The starting design is a nanobody that sits against a mostly helical face of its target, a response regulator from Chitiniphilus.

The target's sequence: MKRKVLIVEDNPDMLDCIAEELRYLGHDALLANGVPDALAHLANEPDIDLLLADLQLRAELNGEALARHALTMQPRLQVVIMSGFDASYLSEDGRQRFTLLRKPYSLEELNRVLSPAVPTP

The starting nanobody: EVQLVESGGGLVQPGGSLRLSCAASGYTFSRLSFGWYRQAPGKGREFVAAIFSGGDIYYADSVKGRFTISRDNSKNTVYLQMNSLRAEDTAVYYCAAFDEDNLGLGYWGQGTQVTVSS

Predicted starting complex, target first:
Amino acid sequence: MKRKVLIVEDNPDMLDCIAEELRYLGHDALLANGVPDALAHLANEPDIDLLLADLQLRAELNGEALARHALTMQPRLQVVIMSGFDASYLSEDGRQRFTLLRKPYSLEELNRVLSPAVPTP
Amino acid sequence: EVQLVESGGGLVQPGGSLRLSCAASGYTFSRLSFGWYRQAPGKGREFVAAIFSGGDIYYADSVKGRFTISRDNSKNTVYLQMNSLRAEDTAVYYCAAFDEDNLGLGYWGQGTQVTVSS
Repeated sequence: MKRKVLIVEDNPDMLDCIAEELRYLGHDALLANGVPDALAHLANEPDIDLLLADLQLRAELNGEALARHALTMQPRLQVVIMSGFDASYLSEDGRQRFTLLRKPYSLEELNRVLSPAVPTP
Repeated sequence: EVQLVESGGGLVQPGGSLRLSCAASGYTFSRLSFGWYRQAPGKGREFVAAIFSGGDIYYADSVKGRFTISRDNSKNTVYLQMNSLRAEDTAVYYCAAFDEDNLGLGYWGQGTQVTVSS
């Protein structure tokens, strides 16, 4: 049930907020405020379970490109893309492979996308 | 399949410069995204720089302003120009490439040693 989650969000207040929500839900949080931070964590931290990345980082829609790079480094990652935009802003492949968490979201919605596919005991 | 061969490492004095090269073969080079990573003895792997296929460039804070990543599609080569080198830059430097159209596929070179010592 406990997961190691890499959060990628360029707004520092939002990043802290999401981290606290993850910890409240019983998860470990690795914090990244942009693409370089995220790549550093991916290179250094083994066994990250889930990438929770904002689609828009520093006013660019580069969260999907980050996710693709992350999967080459840690192929077993589960990817959740956070976005205020609808799924049409993802590539066709991204819409099929990545889970979209629409902003604003509730804590229950966050908990649902963080849950593993295998039921907890 | 992509094969990556790094070169250009060596021994250099503090404040010196080196240019690392990463020759890529086997695929359409312009479609790939590339990164440079480094690992010092007894430490974890550290991100250095990346150039994505769309042209976006990212640097670790520790190297920003000193290192420059670039690519030359005509030579199928990625470069890392390293200026103002410091002792803490001593590491094995690895080139990595990934195909944005094939999720989960990544390619790594064998690494090249960079040693910054007086």

Structures and outcomes here are all computed, with each change in binding inferred from a predicted interface rather than measured. Numbering is sequential along each chain, not an antibody scheme.

From the nanobody's framework, F47 rests on the target's P36, L39 and A40, R45 on A43, and Y37 on A43 and M73, with a hydrogen bond to H69. In CDR2, F52 lies against the target's A65 and H69, Y58 covers V35 and P36 and hydrogen bonds to N62, and D56 is near the similarly charged E60. In CDR3, F98 meets the target's H69 and T72, while L103 reaches R68, L71 and R97.

The first trial changes F to M at position 98, in CDR3, and the variant is predicted to bind more weakly. Methionine keeps the contact with the target's T72 but gives up H69. The binder's D61 also ends up near the target's D37, and repulsion between these acids may contribute. The starting design remains the best design so far.

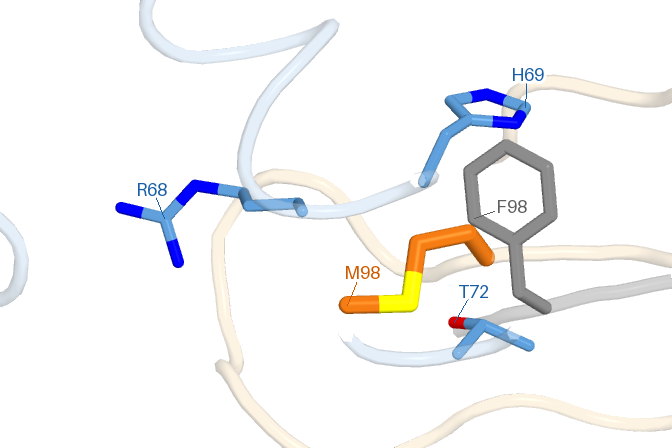
F to M at position 98 beside the target's R68, H69 and T72, with the old side chain gray, the new one orange and target residues blue. Each close-up shows one of several predicted models, with close polar atoms joined by dashes; some don't hold up in repeat predictions, and the text doesn't count them.

Trial 2 takes Y to A at position 58, in CDR2, and is expected to reduce affinity sharply. The model can no longer place the nanobody with confidence. Tyrosine offers a ring to the target's nonpolar V35 and P36 and a hydrogen bond to N62, and alanine's methyl group probably replaces neither.

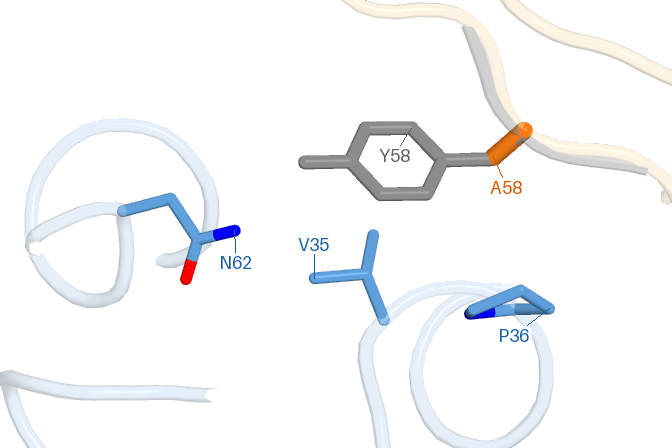
Y to A at position 58, overlaid on the earlier pose, with the target's V35, P36 and N62.

Trial 3 combines Y to W at position 59, L to R at position 105 and G to D at position 106. The predicted effect is strongly negative, and the pose becomes uncertain. Originally, Y59 in CDR2 only grazes the target's P36, and the two CDR3 residues only graze T72. Added bulk or charge could be responsible, but the mutations cannot be separated.

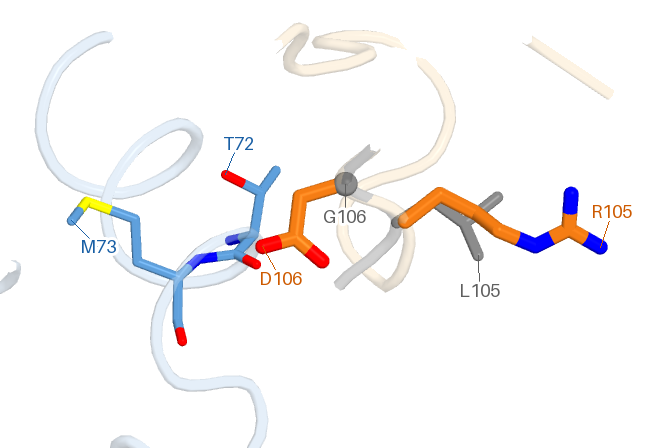
L to R at position 105 and G to D at position 106, overlaid on the earlier pose, near the target's T72 and M73.

In trial 4 we have Y to N at position 58, L to T at position 103 and L to S at position 105. This variant underperforms badly in silico and has no reliable placement. Smaller polar residues replace the ring on the target's V35 and P36, the leucine on R68, L71 and R97, and the leucine skimming T72. Losing the ring could be enough, judging from trial 2.

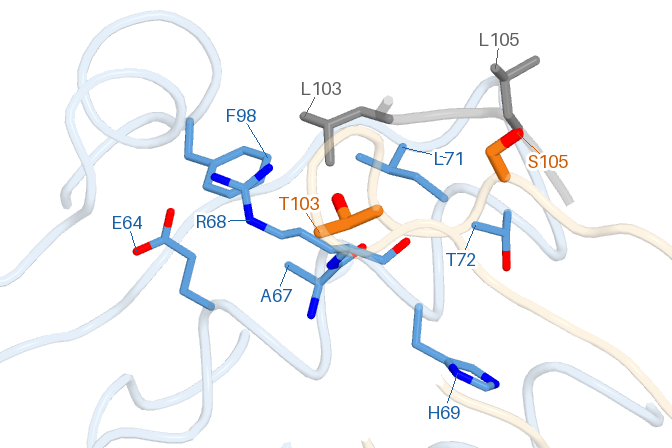
L to T at position 103 and L to S at position 105, overlaid on the earlier pose, with target residues including R68, L71 and T72.

Trial 5 stays within CDR3: F to Y at position 98, L to T at position 105 and G to L at position 106. It is predicted to bind far worse. The ring that lies on the target's H69 and T72 gains a hydroxyl, while two residues at the edge of T72 change shape. Crowding is possible, but without a dependable pose we cannot locate the problem.

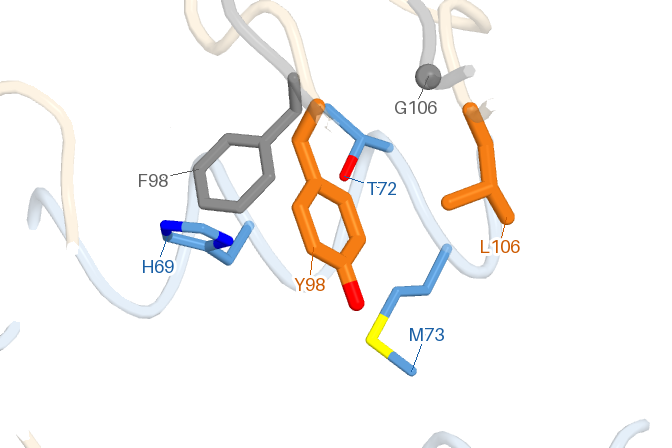
F to Y at position 98 and G to L at position 106, with the target's H69, T72 and M73.

Trial 6 brings together Y to L at position 59, G to D at position 104 and G to A at position 106, and a large reduction in affinity is expected. The original residues make only glancing contacts: Y59 with the target's P36, G104 with L71, T72 and P75, and G106 with T72. The variant's placement is unresolved, and no single mutation can be blamed.

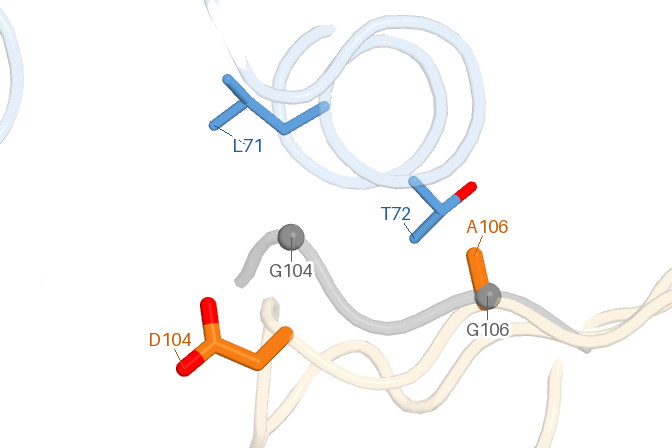
G to D at position 104 and G to A at position 106, overlaid on the earlier pose, near the target's L71 and T72.

Trial 7 changes only Y to R at position 59, and the variant is predicted to bind more weakly. It also lacks a trustworthy pose. Since the tyrosine hardly reaches the target's P36, its value may lie in supporting CDR2 next to the binder's Y58.

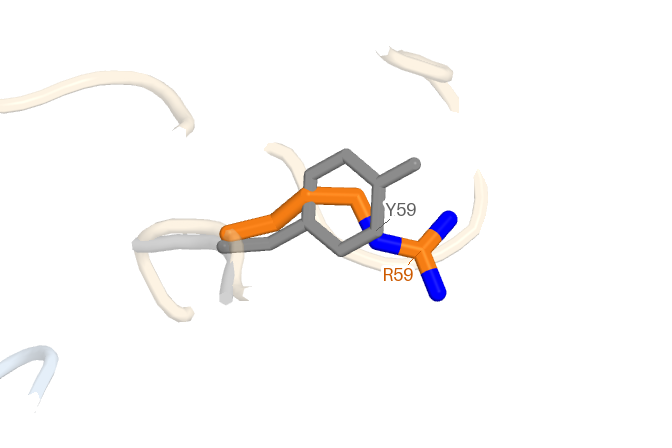
Y to R at position 59, overlaid on the earlier pose, with no target residue close enough to draw.

Trial 8 makes F to S at position 98, and predicted binding is about the same. Like methionine, serine keeps the target's T72 and loses H69. So the missing H69 contact cannot by itself explain trial 1, and the ring appears dispensable in this design. With nothing gained, the phenylalanine stays.

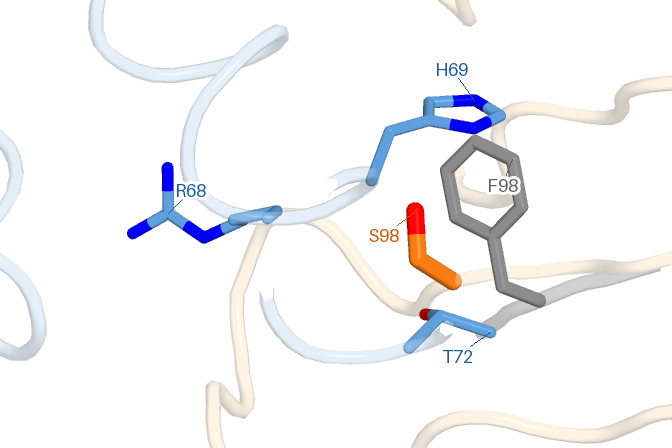
F to S at position 98, with the target's R68, H69 and T72.

With Y to I at position 59, trial 9 underperforms in silico. Both side chains just brush the target's P36, so the contacts do not explain the drop. A charged and a nonpolar replacement have now each fallen short, consistent with the tyrosine having a structural role within the nanobody.

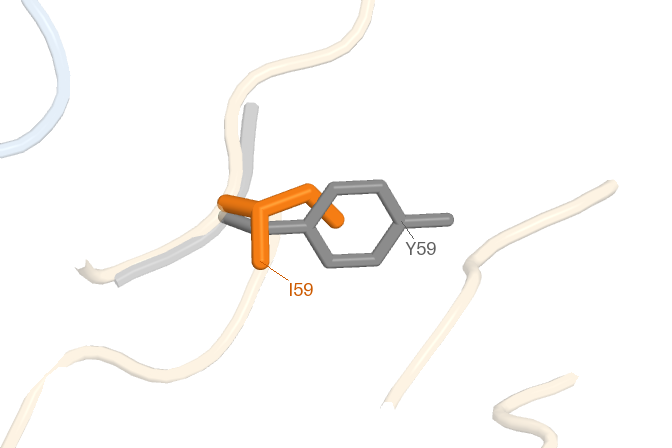
Y to I at position 59, with no target residue close enough to draw.

Trial 10 makes R to D at position 31, G to S at position 54 and L to S at position 105. The variant is predicted to bind more tightly and becomes the best design so far, carrying all three forward. Positions 31, in CDR1, and 54, in CDR2, have no consistent target contact before or after, and position 105 still only skims the target's T72. Nearby, the binder's G104 gains a backbone-to-backbone hydrogen bond with T72, while its L103 leaves the target's R97. This suggests that CDR3 settles differently, though no one mutation can take the credit.

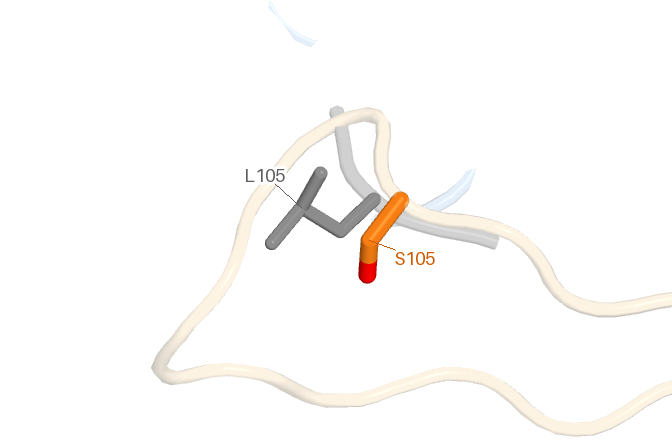
L to S at position 105, with the old binder overlaid on the new pose and no target residue close enough to draw.

On that background, trial 11 tries Y to H at position 58, F to K at position 98 and G to A at position 104. The predicted effect is strongly negative, with no convincing pose. The mutations alter the tyrosine on the target's V35, P36 and N62, put a charge where a ring now touches H69, T72 and M73, and replace the glycine bonded to T72. Any of these could matter.

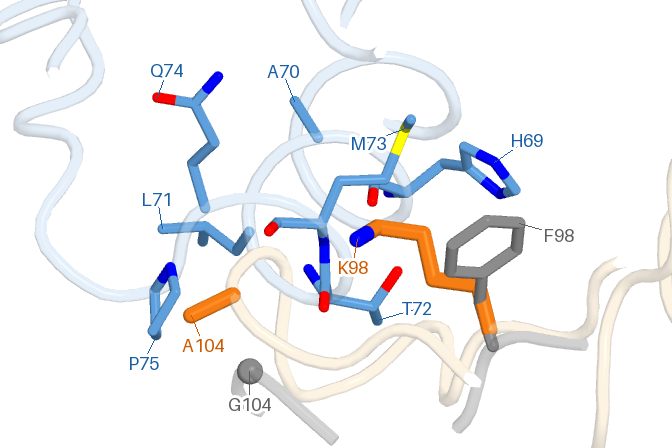
F to K at position 98 and G to A at position 104, overlaid on the earlier pose, with the target's H69 through P75.

Trial 12 changes G to A at position 106, which is expected to enhance affinity, and the mutation joins the best design so far. Where glycine only grazed the target's T72, alanine forms a backbone-to-backbone hydrogen bond with it, and the binder's G104 gives up its own bond to T72. Alanine restricts the backbone more than glycine and may steady the loop. The same mutation was in trial 6, a reminder that a group's result says little about each member.

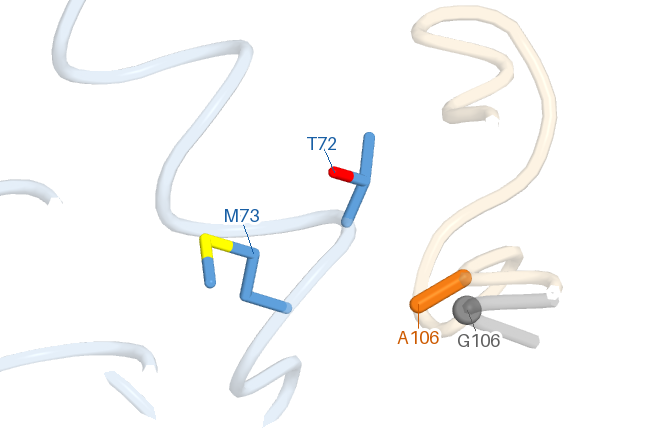
G to A at position 106, beside the target's T72 and M73.

Trial 13 combines D to Y at position 99, L to I at position 103 and G to S at position 104, and is predicted to bind much more weakly. Beforehand, the binder's D99 lightly touches the target's T72, L103 rests on L71, and G104 has a backbone hydrogen bond to L71. Afterward the pose is in doubt, perhaps because these mutations together reshape CDR3.

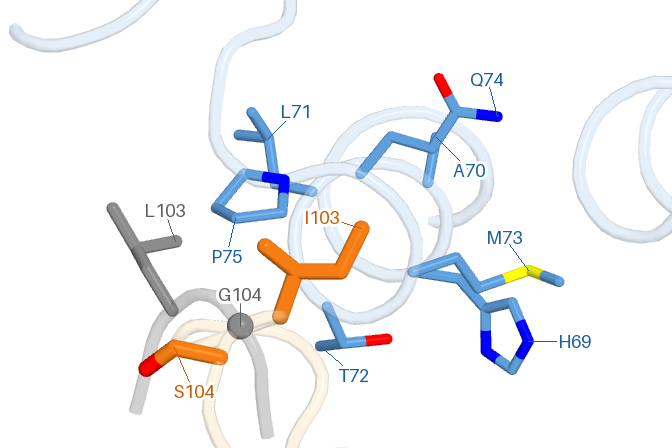
L to I at position 103 and G to S at position 104, overlaid on the earlier pose, with the target's H69 through P75.

Trial 14 is S to V at position 33, in CDR1, and it underperforms by a wide margin in silico. Serine just reaches the target's H69, and with valine the nanobody has no secure placement. A branched side chain may be too bulky here, or the hydroxyl may be needed.

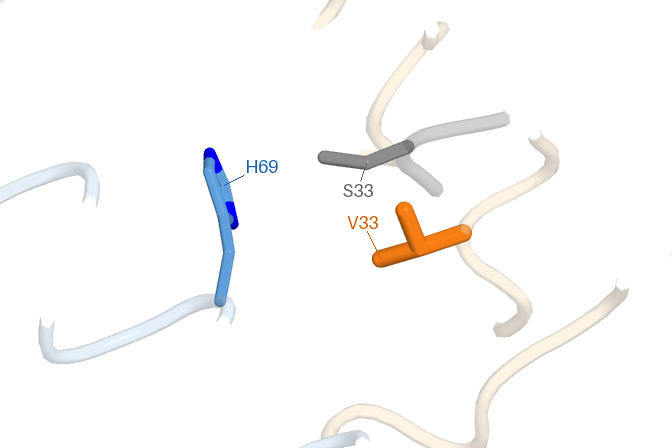
S to V at position 33, beside the target's H69.

Trial 15 puts S to K at position 33, and this too is predicted to bind far worse, again with an uncertain pose. Lysine is long and charged where valine is compact and nonpolar, yet both are larger than serine. Limited room beside the target's H69 would fit both results.

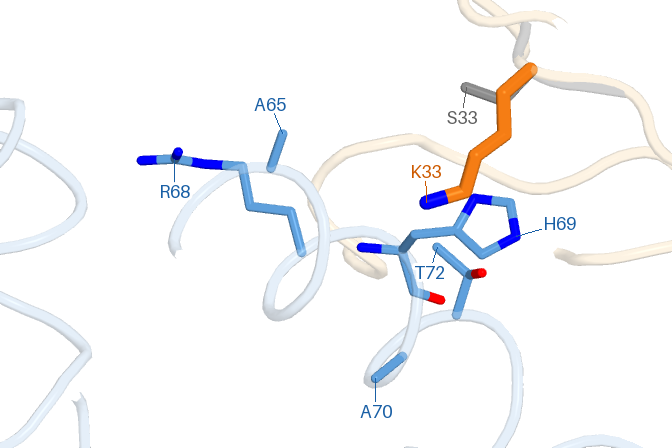
S to K at position 33, overlaid on the earlier pose, with target residues including A65, R68 and H69.

Trial 16 changes G to L at position 104. It outperforms the best design so far in silico and takes its place. Glycine's backbone hydrogen bond to the target's L71 disappears, and leucine only brushes T72. Elsewhere, the binder's Y37 gains packing against the target's M73, while its F52 loses contact with L39. The benefit may therefore come from a shift in how the nanobody sits, since leucine itself touches so little.

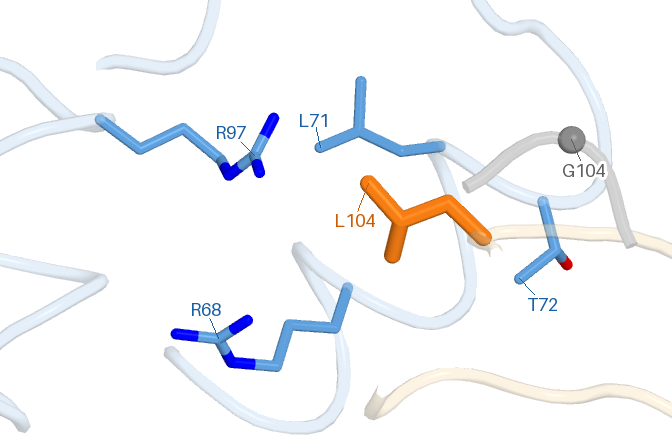
G to L at position 104, with the old binder overlaid on the new pose, near the target's R68, L71, T72 and R97.

Next, trial 17 makes L to P at position 103, and expected affinity falls steeply. By now this leucine has no persistent target contact, so lost packing is an unlikely reason. Proline constrains the backbone and removes an amide hydrogen, which could distort CDR3 and account for the poorly defined pose.

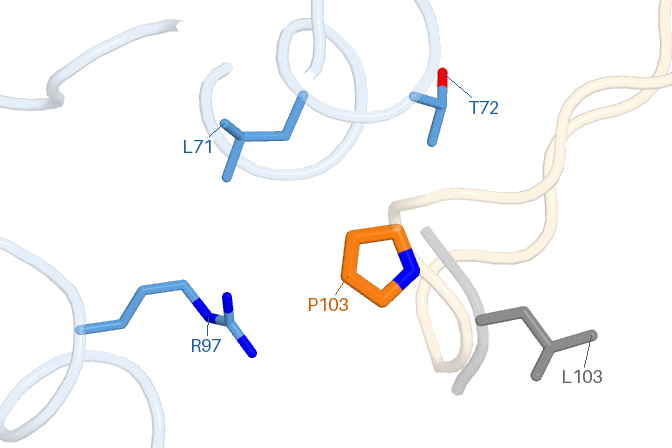
L to P at position 103, overlaid on the earlier pose, with the target's L71, T72 and R97.

Trial 18 makes D to E at position 56, D to S at position 99 and N to E at position 102. The predicted effect is strongly negative. The binder's D56 has no steady contact at this stage, but the longer glutamate approaches the target's E60, another acid. Position 99 still grazes the target's T72, and position 102 stays clear. The binder's L104 gains packing on the target's L71, while its E100 loses packing on R68. Repulsion and that lost contact are plausible causes, though neither is isolated.

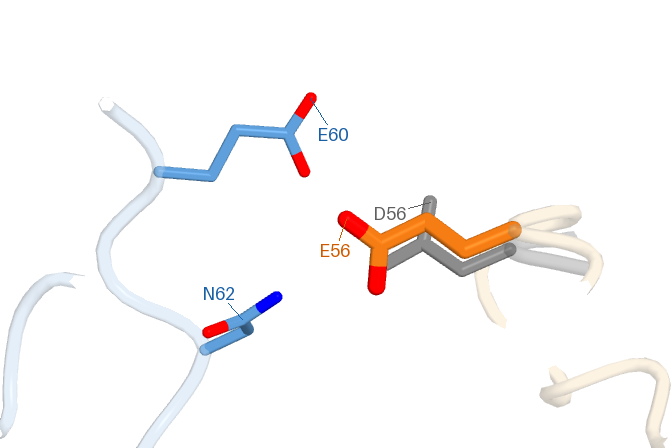
D to E at position 56, with the target's E60 and N62.

The best design overall comes from trial 16. It carries R to D at position 31, G to S at position 54, G to L at position 104, L to S at position 105 and G to A at position 106. It has a confidently modelled interface and is predicted to bind far better than the start.

Its sequence: EVQLVESGGGLVQPGGSLRLSCAASGYTFSDLSFGWYRQAPGKGREFVAAIFSSGDIYYADSVKGRFTISRDNSKNTVYLQMNSLRAEDTAVYYCAAFDEDNLLSAYWGQGTQVTVSS

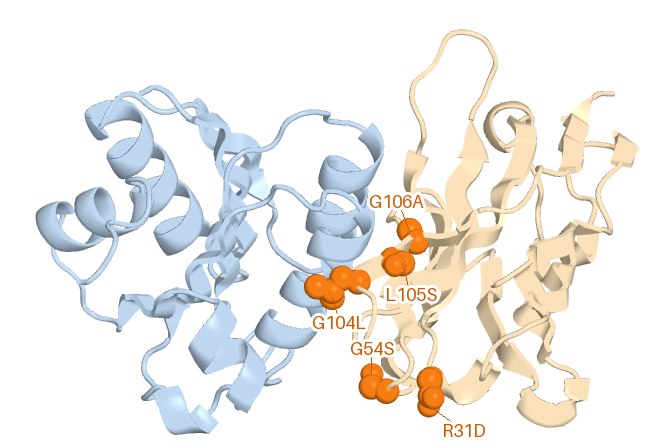
The final complex, with the target pale blue, the binder pale orange and side chains that differ from the start as orange spheres.

So what does this target want? The predictions favor aromatic side chains over its helical face: the binder's F47 on P36, L39 and A40, Y37 on A43 and M73, F52 on H69, and F98 on H69, T72 and M73, although serine was tolerated at position 98 in the starting design. They favor tyrosine at binder position 58, covering the target's V35 and P36 and hydrogen bonding to N62. The binder's E100 adds packing on the target's R68 and H69 and a hydrogen bond to H69. Of these positions, only 58 and 98 were varied.

Around those contacts, the predictions favor a binder with a small serine at position 33, tyrosine at 59, leucine at 104 and alanine at 106, the last two probably helping through how CDR3 sits. They disfavor shrinking Y58, enlarging S33 and putting proline at 103. More tentatively, they argue against bringing acids near the target's D37 and E60, and the binder's K64 still lies close to the target's R58, a like-charge pair that remains untested.